# Side-chain requirements for a nanobody against a DUF4274 protein

The site on this DUF4274 domain-containing protein, from the Terrabacteria group, mixes acidic side chains with aromatic and aliphatic ones across helices and loops. Such a surface poses a chemical problem: a binder gains by shielding nonpolar groups from water, but pays for any charge that it buries without a partner.

Target sequence: MVYNDLRSKLNEYNWDDGFEIPKQILAAPSCDLALALEIFYLSDGYAFLDDSTKTTDLKEWRKFITVLYDDILNNKFPKTSTAFEIPLSQVQKYKLQKKGISKIFLTDL

Starting nanobody: EVQLVESGGGLVKPGGSLRLSCAASGFTFSRYAMAWFRQAPGKEREFVSAIGPAGVTLYADSVKGRFTISRDNAKNSLYLQMNSLRAEDTAVYYCAAGYVFYDVGDLEDYFVWGQGTLVTVSS

The two are predicted to dock like this:
Amino acid sequence: MVYNDLRSKLNEYNWDDGFEIPKQILAAPSCDLALALEIFYLSDGYAFLDDSTKTTDLKEWRKFITVLYDDILNNKFPKTSTAFEIPLSQVQKYKLQKKGISKIFLTDL
Amino acid sequence: EVQLVESGGGLVKPGGSLRLSCAASGFTFSRYAMAWFRQAPGKEREFVSAIGPAGVTLYADSVKGRFTISRDNAKNSLYLQMNSLRAEDTAVYYCAAGYVFYDVGDLEDYFVWGQGTLVTVSS
């Protein structure tokens, strides 16, 4: 599946439909770091990094987001020329930096 | 044109329930965090609840256990089920859309706002 097909699948995806489509996108050879980070933030990744949802019982989300977090952190996704602006304010980025969150989640591509 | 339109406000007795709705148009609803804020007479607008695209929720301490936020991305709609209403819940309730962040009380994270729907809790 080529990159533009992955982009189209993500654009048409409804998060009410679970995590199978995001998993398929992330497993494809053409999925780069920019697309993985976009999926991470669209799937409530900030809530995972900030740990502000520890009382929420969302087992499928936690399993999905934890795997994606680990895969990004371990450089599973190749960096390409694709741009991505991290959808966080400077205050949010500073807060996460102070918690020790890796720059890979905080740096615009 | 980007729009958020709230509905479902009204007069209700203490202990009663209301369900607010917010219809969104002009943007890709499913890609953004959605929130409810409220503003009581003479007070500043305050955070009530937020829900991310994947369904992760946050609540202000004052409404936990009584209010339930939900969204239906296929219908471009946000909801707030309000149970066990109290006089102090009286306010204009606003729907807002923002980035994937929902820090409590940070109004600058939201780029579009509805005009509000009035909820009055009175005996």

Structures and outcomes were computed rather than measured, each effect coming from a comparison of predicted interfaces. A script chose the mutations, and each variant was built on and compared with the working design, the best nanobody up to that point. Numbering is sequential along each chain and follows no antibody scheme. CDR1, CDR2 and CDR3 are the binder's variable loops.

## CDR1 and the far end of CDR2

The first variant carried aspartate in place of Ser30 and valine in place of Leu58, and computed binding went down. In CDR1, Ser30 had only grazed the target's Trp15, while Leu58 in CDR2 had rested against the target's Ser52. The variant could not be placed reliably. Either an added negative charge near an acidic surface or the shorter side chain at 58 may have been responsible.

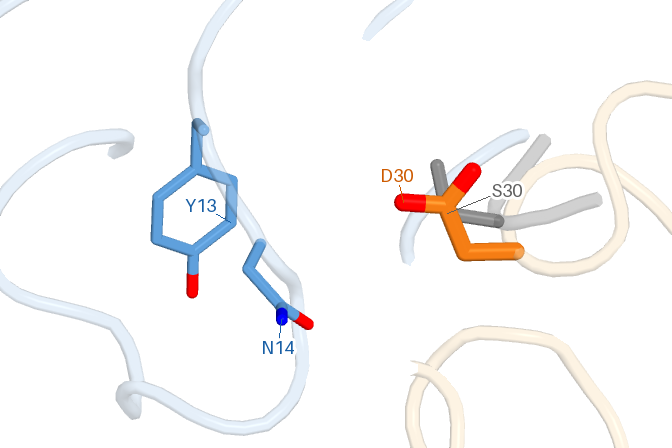
Aspartate in place of Ser30 near the target's Tyr13 and Asn14, with the old side chain in gray, the new one in orange and target residues in blue. Here and below, any dashes link polar atoms that lie close in one sampled model; the description keeps to bonds found in a majority of the models.

## CDR2 and the surface around the target's Asp44

Leucine in place of Ala54 was computed to be strongly unfavorable. The alanine had sat against the target's Ser43 and Asp44, its backbone hydrogen-bonded to the latter. No dependable binding geometry emerged with leucine, which suggested that the space was too tight for a longer, branched side chain.

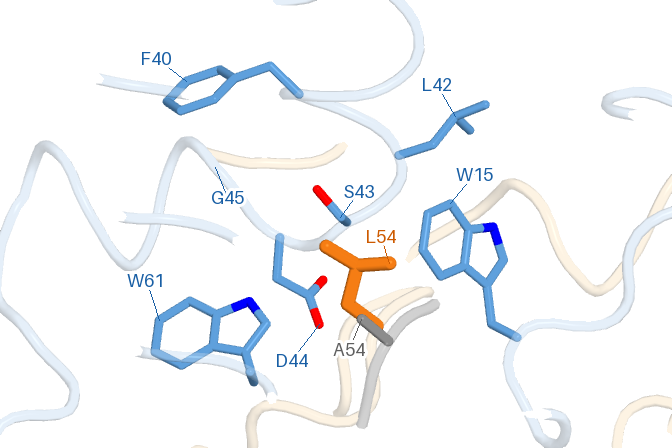
Leucine in place of Ala54, overlaid on the earlier pose among the target's Trp15, Ser43, Asp44 and Trp61.

With arginine in place of Gly52, computed binding fell sharply. The glycine had made only glancing contact with the target's Asp44, and the variant had no well-defined orientation. Arginine can pair with aspartate, but here its bulk may have held the neighboring CDR2 backbone away from that residue.

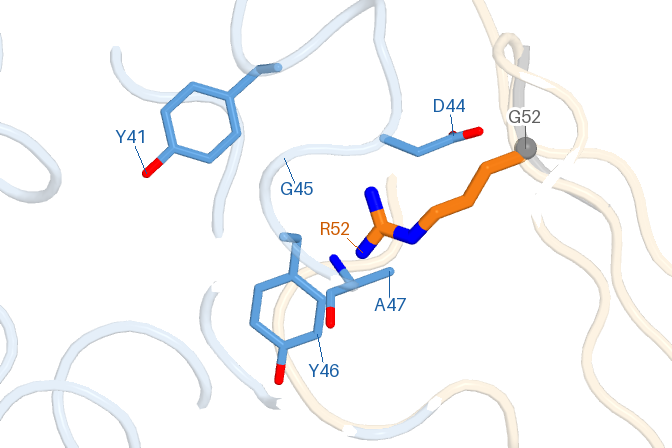
Arginine in place of Gly52, overlaid on the earlier pose beside the target's Tyr41, Asp44 and Tyr46.

Aspartate in place of Gly52 was expected to hurt severely. The light contact with the target's Asp44 again gave way to an uncertain placement. Repulsion between carboxylates was possible, but since both charges had fared badly, lack of room or a need for glycine's backbone flexibility was the likelier explanation.

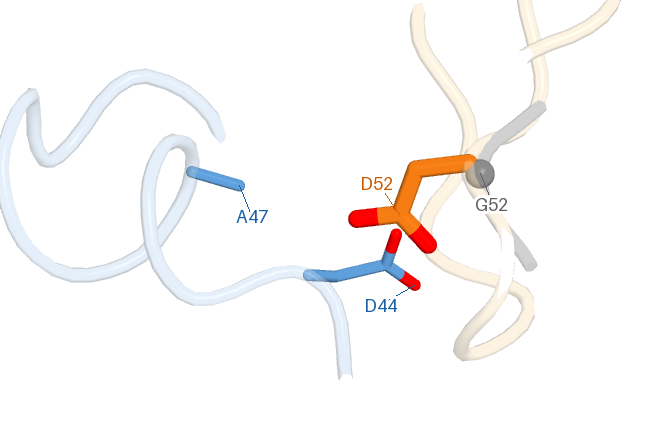
Aspartate in place of Gly52, overlaid on the earlier pose beside the target's Asp44 and Ala47.

Isoleucine in place of Arg31, combined with glutamate in place of Gly52, lowered computed binding. In CDR1, Arg31 had formed a salt bridge with the target's Glu38, hydrogen-bonded to its Asn11 and lain against its Leu42, despite the like charge of its Arg7 nearby. Isoleucine could supply neither polar interaction, and glutamate probably crowded CDR2. The resulting complex was unreliable, and the two effects could not be separated. The starting nanobody remained the working design.

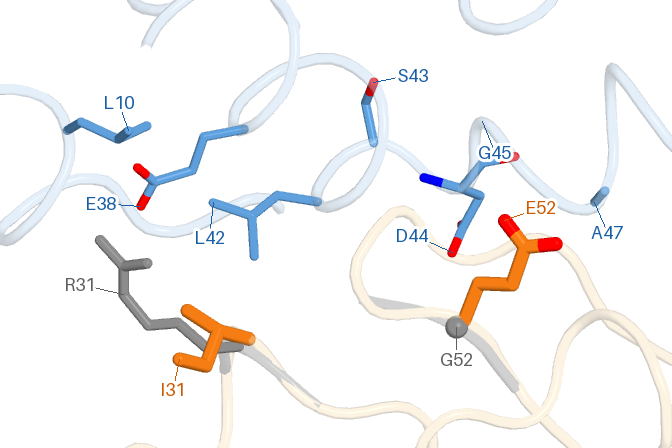
Isoleucine in place of Arg31 and glutamate in place of Gly52, overlaid on the earlier pose with the target's Glu38, Leu42 and Asp44.

## The loops facing the target's Trp15, Leu42 and Pro87

Isoleucine in place of Pro53, together with leucine in place of Tyr99, raised computed binding. Proline had merely brushed the target's Trp15, Leu42 and Asp44, whereas isoleucine packed against the first two and made a backbone hydrogen bond to the third. This made chemical sense, since isoleucine has both a projecting nonpolar side chain and the backbone NH that proline lacks. In CDR3, Tyr99 had skimmed the target's Pro87, and leucine found no lasting partner.

Nearby, the binder's Ala54 reached the target's Phe19, its Val56 moved from the target's Thr53 to Thr55, and its Thr57 paired backbone to backbone with the target's Thr56. The contacts pointed toward position 53, although neither mutation was tested alone. Both entered the working design.

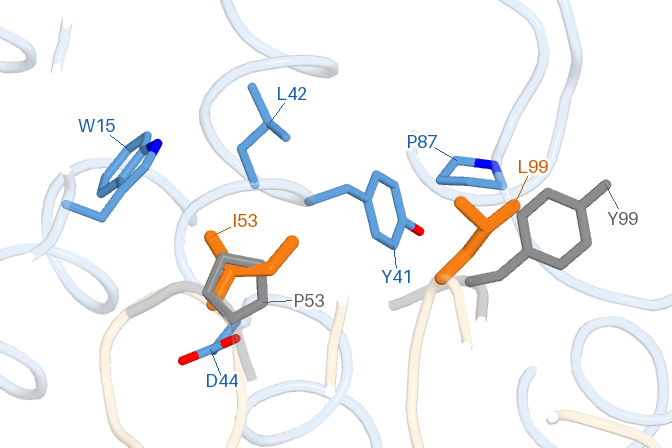
Isoleucine in place of Pro53 and leucine in place of Tyr99, with the target's Trp15, Leu42, Asp44 and Pro87.

A variant with proline in place of Ile53 and asparagine in place of Asp103 was computed to be unfavorable. Proline kept contact with the target's Leu42 but lost its Trp15 and the bond to its Asp44, and the binder's Thr57 let go of the target's Thr56. In CDR3, asparagine removed a negative charge near the target's Asp50 without forming a stable contact of its own. That relief did not make up the difference, even with gains elsewhere such as the binder's Tyr102 meeting the target's Gln92.

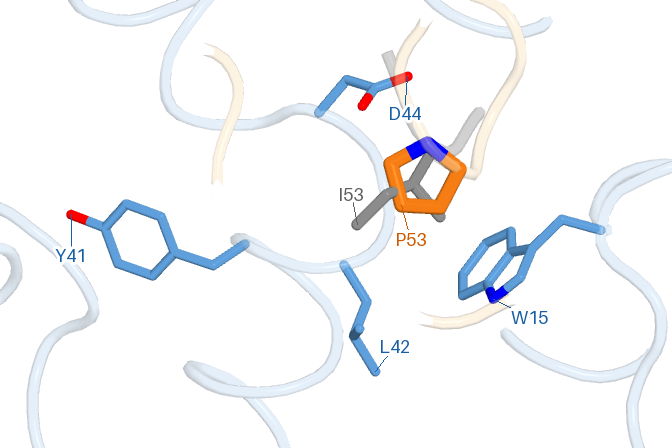
Proline in place of Ile53, with the target's Trp15, Tyr41, Leu42 and Asp44.

Tryptophan in place of Arg31 and phenylalanine in place of Val100 sent computed binding far down. In the working design, Arg31 had engaged the target's Glu38 and Leu42, and Val100 in CDR3 had leaned on the target's Tyr46. No trustworthy arrangement was found for the variant. Loss of the salt bridge was a plausible cause, as was the bulk of either aromatic group.

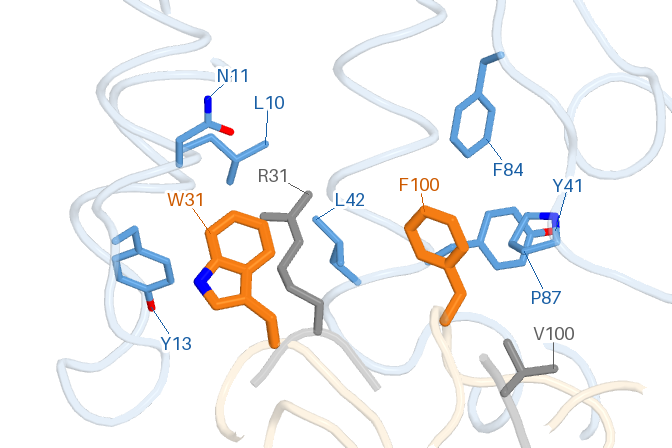
Tryptophan in place of Arg31 and phenylalanine in place of Val100, with the target's Asn11, Tyr41, Leu42 and Pro87.

Proline in place of Ile53, this time with alanine in place of Val100, was expected to hurt. Proline again retained only the target's Leu42, and the shorter alanine scarcely reached the target's Tyr46. Hydrogen bonds from the binder's Thr57 and Asn73 to the target's Thr56 and Asn14, respectively, also disappeared. Both returns to proline were consistent with a useful role for Ile53, though each included a second mutation.

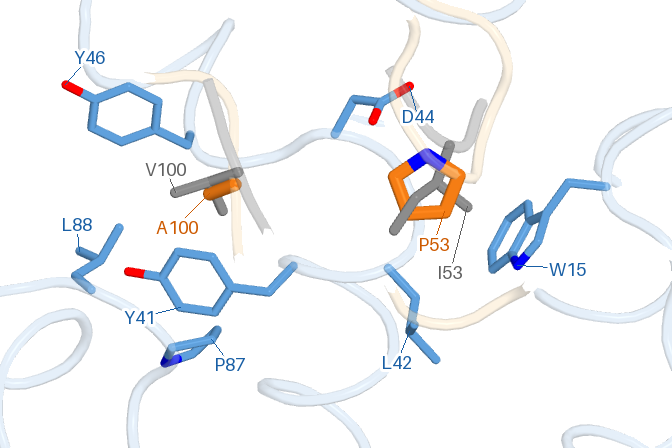
Proline in place of Ile53 and alanine in place of Val100, with the target's Trp15, Leu42, Asp44 and Tyr46.

With asparagine in place of Gly52 and phenylalanine in place of Leu99, computed binding dropped steeply. Gly52 had lain at the edge of the target's Asp44, Leu99 had lacked a consistent partner, and the variant's position was uncertain. The result suggested that even a neutral side chain was unwelcome at 52, although phenylalanine may have contributed.

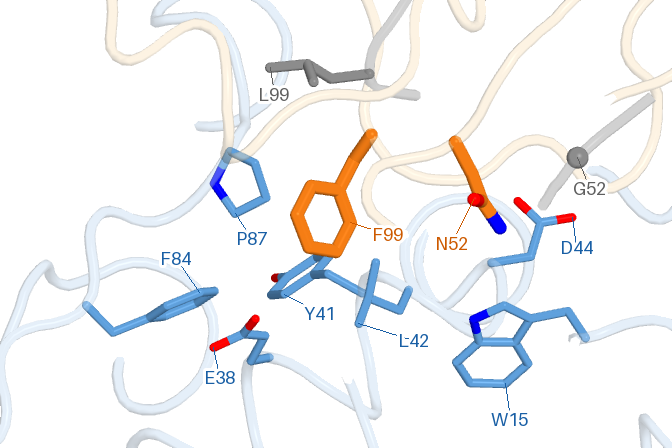
Asparagine in place of Gly52 and phenylalanine in place of Leu99, with the target's Tyr41, Asp44, Phe84 and Pro87.

Lysine in place of Gly52, on its own, was computed to be highly unfavorable. Although the target's Asp44 offered an opposite charge beside the glycine, no credible complex was predicted. As with arginine, the cost of adding a side chain appeared to outweigh any attraction. The working design kept Gly52, Ile53 and Leu99.

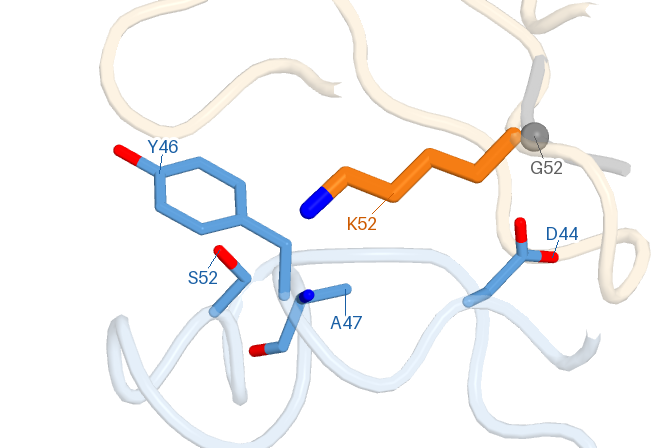
Lysine in place of Gly52, overlaid on the earlier pose with the target's Asp44, Tyr46, Ala47 and Ser52.

## CDR1 near the target's Asn11 and Glu38, and the adjoining CDR2

Arginine in place of Ser30, paired with serine in place of Leu58, was computed to be favorable. Where Ser30 had hardly reached the target, arginine hydrogen-bonded to the backbone of the target's Asn11 and Tyr13 and lay along its Glu12. A long, positively charged hydrogen-bond donor is well suited to backbone carbonyls in an acidic neighborhood. At position 58, contact shifted from the target's Thr55 to its Lys54.

CDR3 also adjusted: Phe101 met the target's Ala47, Tyr102 traded the target's Tyr46 for its Gln92, and Asp103 hydrogen-bonded to the target's Ser52. The gain could not be assigned to either mutation alone, and both were carried into the working design.

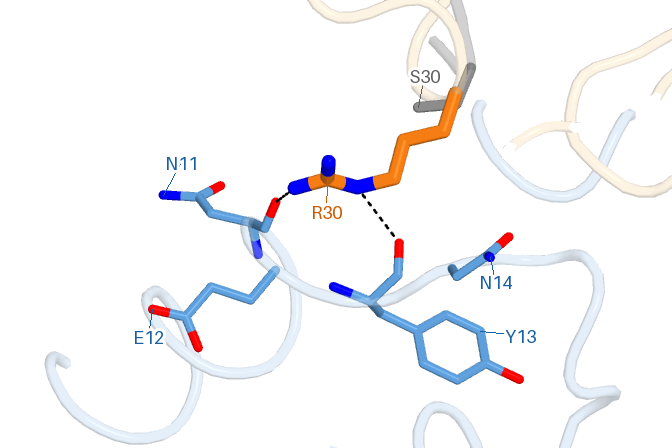
Arginine in place of Ser30, with the target's Asn11, Glu12, Tyr13 and Asn14.

Leucine in place of Arg31 and lysine in place of Gly52 greatly reduced computed binding. Leucine could not reproduce arginine's salt bridge to the target's Glu38, and the variant had no settled placement. Because Lys52 had already been very damaging alone, this result said little about position 31.

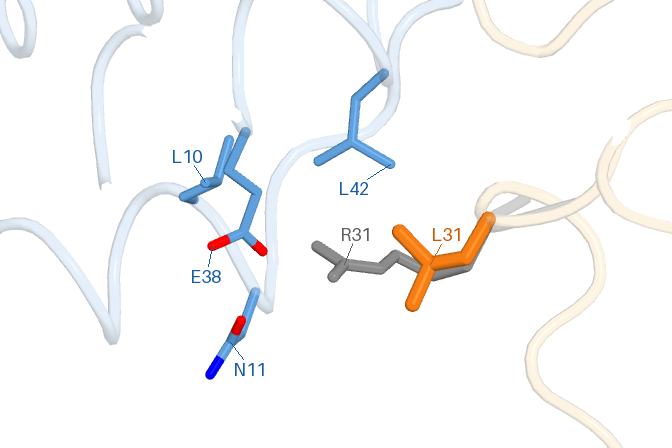
Leucine in place of Arg31, overlaid on the earlier pose with the target's Leu10, Asn11, Glu38 and Leu42.

Glycine in place of Arg30, also combined with lysine in place of Gly52, was expected to hurt badly. Glycine removed the side chain that had reached the target's Asn11, Glu12 and Tyr13, and the complex could not be modelled with confidence. Here too, the lysine may have been enough to explain the loss.

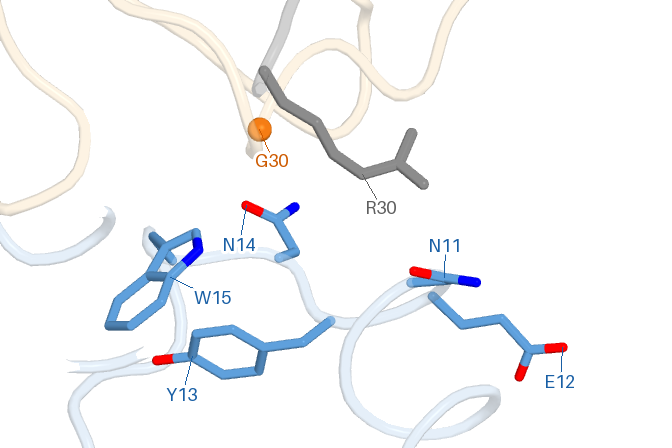
Glycine in place of Arg30, with the target's residues from Asn11 to Trp15.

For lysine in place of Arg31 and alanine in place of Gly55, the computed effect was strongly unfavorable. Lysine hydrogen-bonded to the target's Asn11 but gave up the salt bridge with its Glu38 and the packing against its Leu42. Positive charge alone thus did not preserve the contacts, perhaps because they required arginine's reach and broad guanidinium group. Alanine kept the backbone hydrogen bond from position 55 to the target's Asp44, though its methyl group may have strained the loop. The binder's Asp103 also lost its bond to the target's Ser52 and its proximity to the target's Asp50. The contacts implicated position 31 without clearing position 55.

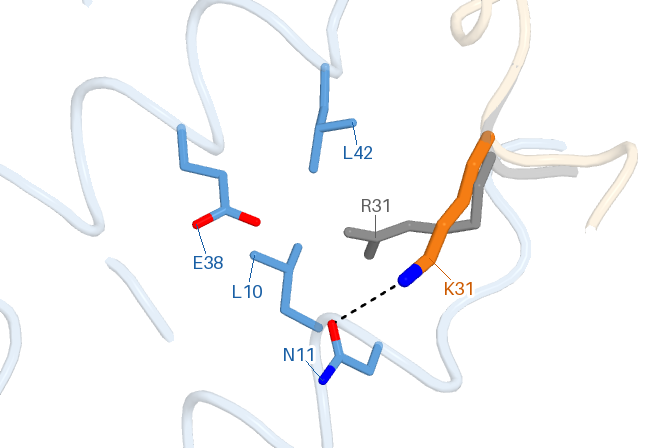
Lysine in place of Arg31, with the target's Leu10, Asn11, Glu38 and Leu42.

Tyrosine in place of Ala54 caused a large fall in computed binding. Alanine had been nestled among the target's Phe19, Ser43 and Asp44, with its backbone bonded to the aspartate. Tyrosine, like leucine before it, left the binding geometry unresolved, supporting the inference that this recess held little more than a methyl group.

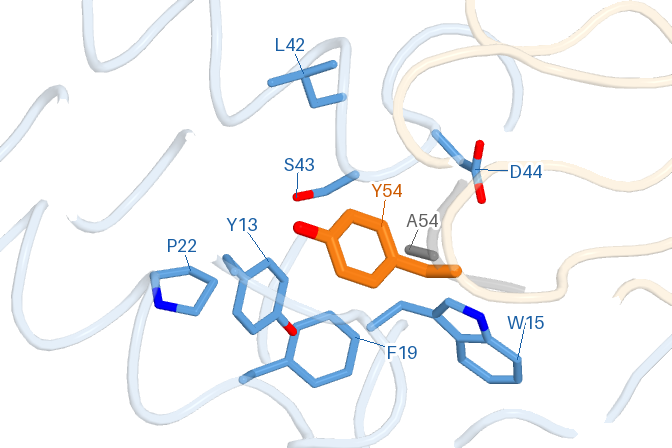
Tyrosine in place of Ala54, with the target's Trp15, Phe19, Ser43 and Asp44.

## CDR3 and its neighboring loops

Tyrosine in place of Phe101 and phenylalanine in place of Tyr102 left computed binding essentially unchanged. The ring at 101 stayed against the target's Ala47 but lost contact with its Asp44. The ring at 102 stayed against the target's Gln92 but, lacking a hydroxyl, no longer bonded to the backbone of the target's Pro87. Ring packing may have mattered more than hydroxyl placement, or opposing effects may have cancelled. Neither mutation was retained.

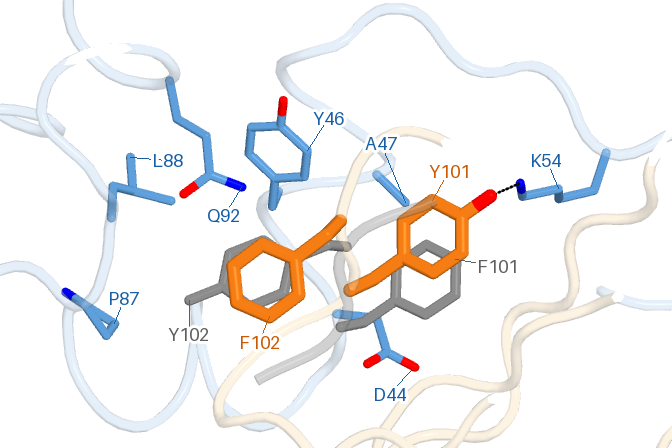
Tyrosine in place of Phe101 and phenylalanine in place of Tyr102, with the target's Asp44, Ala47, Pro87 and Gln92.

Leucine in place of Gly52, with valine in place of Ala54, was computed to be very unfavorable. The original small residues had both bordered the target's Asp44, and Ala54 had also touched the target's Phe19 and Ser43. The branched replacements yielded no reliable complex, in keeping with crowding at either or both CDR2 positions.

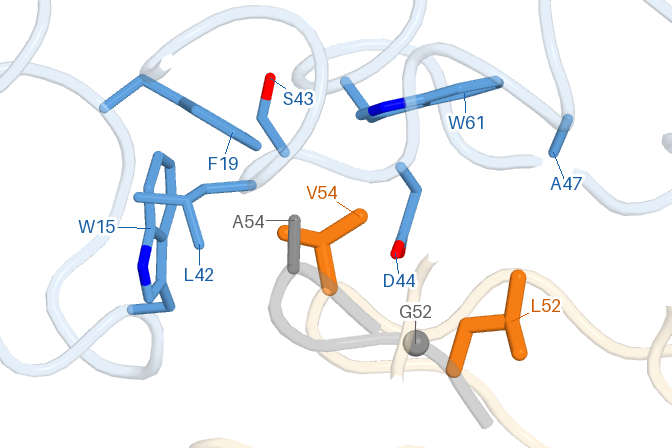
Leucine in place of Gly52 and valine in place of Ala54, with the target's Phe19, Ser43, Asp44 and Ala47.

Lysine in place of Tyr32 was expected to help. Neither side chain at this CDR1 position touched the target consistently, so direct contacts did not explain the gain. Elsewhere, the binder's Asp103 came to rest on the target's Tyr46, and the binder's Asp109 hydrogen-bonded to the target's Gln92. In the binder's framework, Asp72 no longer sat near the like-charged Asp16 of the target, while Asn73 lost a backbone bond to that residue. A small reorientation or a general attraction to the acidic surface may have been involved. Lys32 joined the working design.

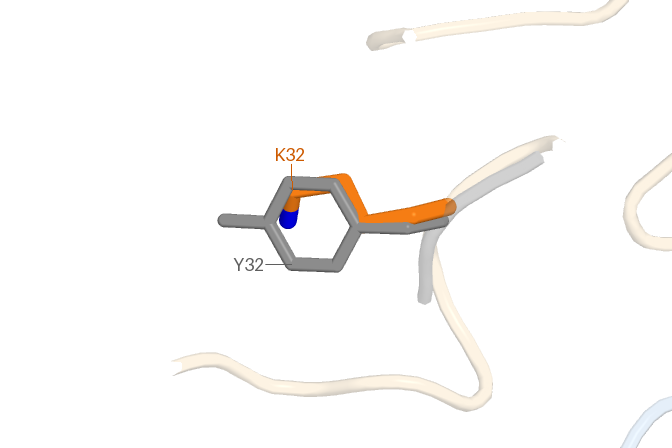
Lysine in place of Tyr32, with no target residue close enough to be drawn.

## The interface as a whole

The best design carried Arg30, Lys32, Ile53, Ser58 and Leu99. Its computed binding was far better than that of the starting nanobody, although its interface was predicted with only moderate confidence.

Final nanobody: EVQLVESGGGLVKPGGSLRLSCAASGFTFRRKAMAWFRQAPGKEREFVSAIGIAGVTSYADSVKGRFTISRDNAKNSLYLQMNSLRAEDTAVYYCAAGLVFYDVGDLEDYFVWGQGTLVTVSS

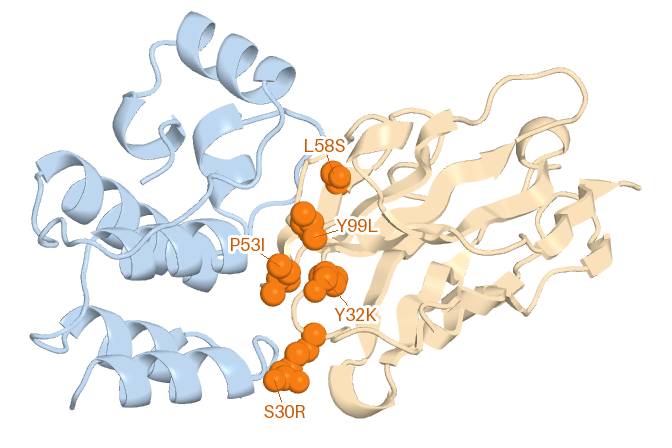
The whole final complex, with the target in pale blue, the binder in pale orange and the side chains that differ from the start as orange spheres.

The predictions favored a compact CDR2 whose backbone, from position 53 through 56, hydrogen-bonded to the target's Asp44. That arrangement went with glycine at 52 and 55, alanine at 54, isoleucine at 53 against the target's Trp15 and Leu42, and valine at 56 against its Trp61. Further along, the binder's Thr57 and Tyr59 paired with the target's backbone, and the binder's Asp61 formed a salt bridge with the target's Lys54.

In CDR1, the predictions favored long, positive side chains: arginine at 31 for the target's Glu38, arginine at 30 for the backbone around the target's Asn11, and lysine at 32, the only retained mutation tested alone. CDR3 supplied nonpolar packing through Val100 and the rings at 101 and 102, where exchanging phenylalanine and tyrosine was tolerated.

The clearest things to avoid, by these predictions, were a side chain at 52, whatever its charge, and added bulk at 54. Proline at 53 and replacement of Arg31 were also disfavored, though that evidence came only from paired mutations.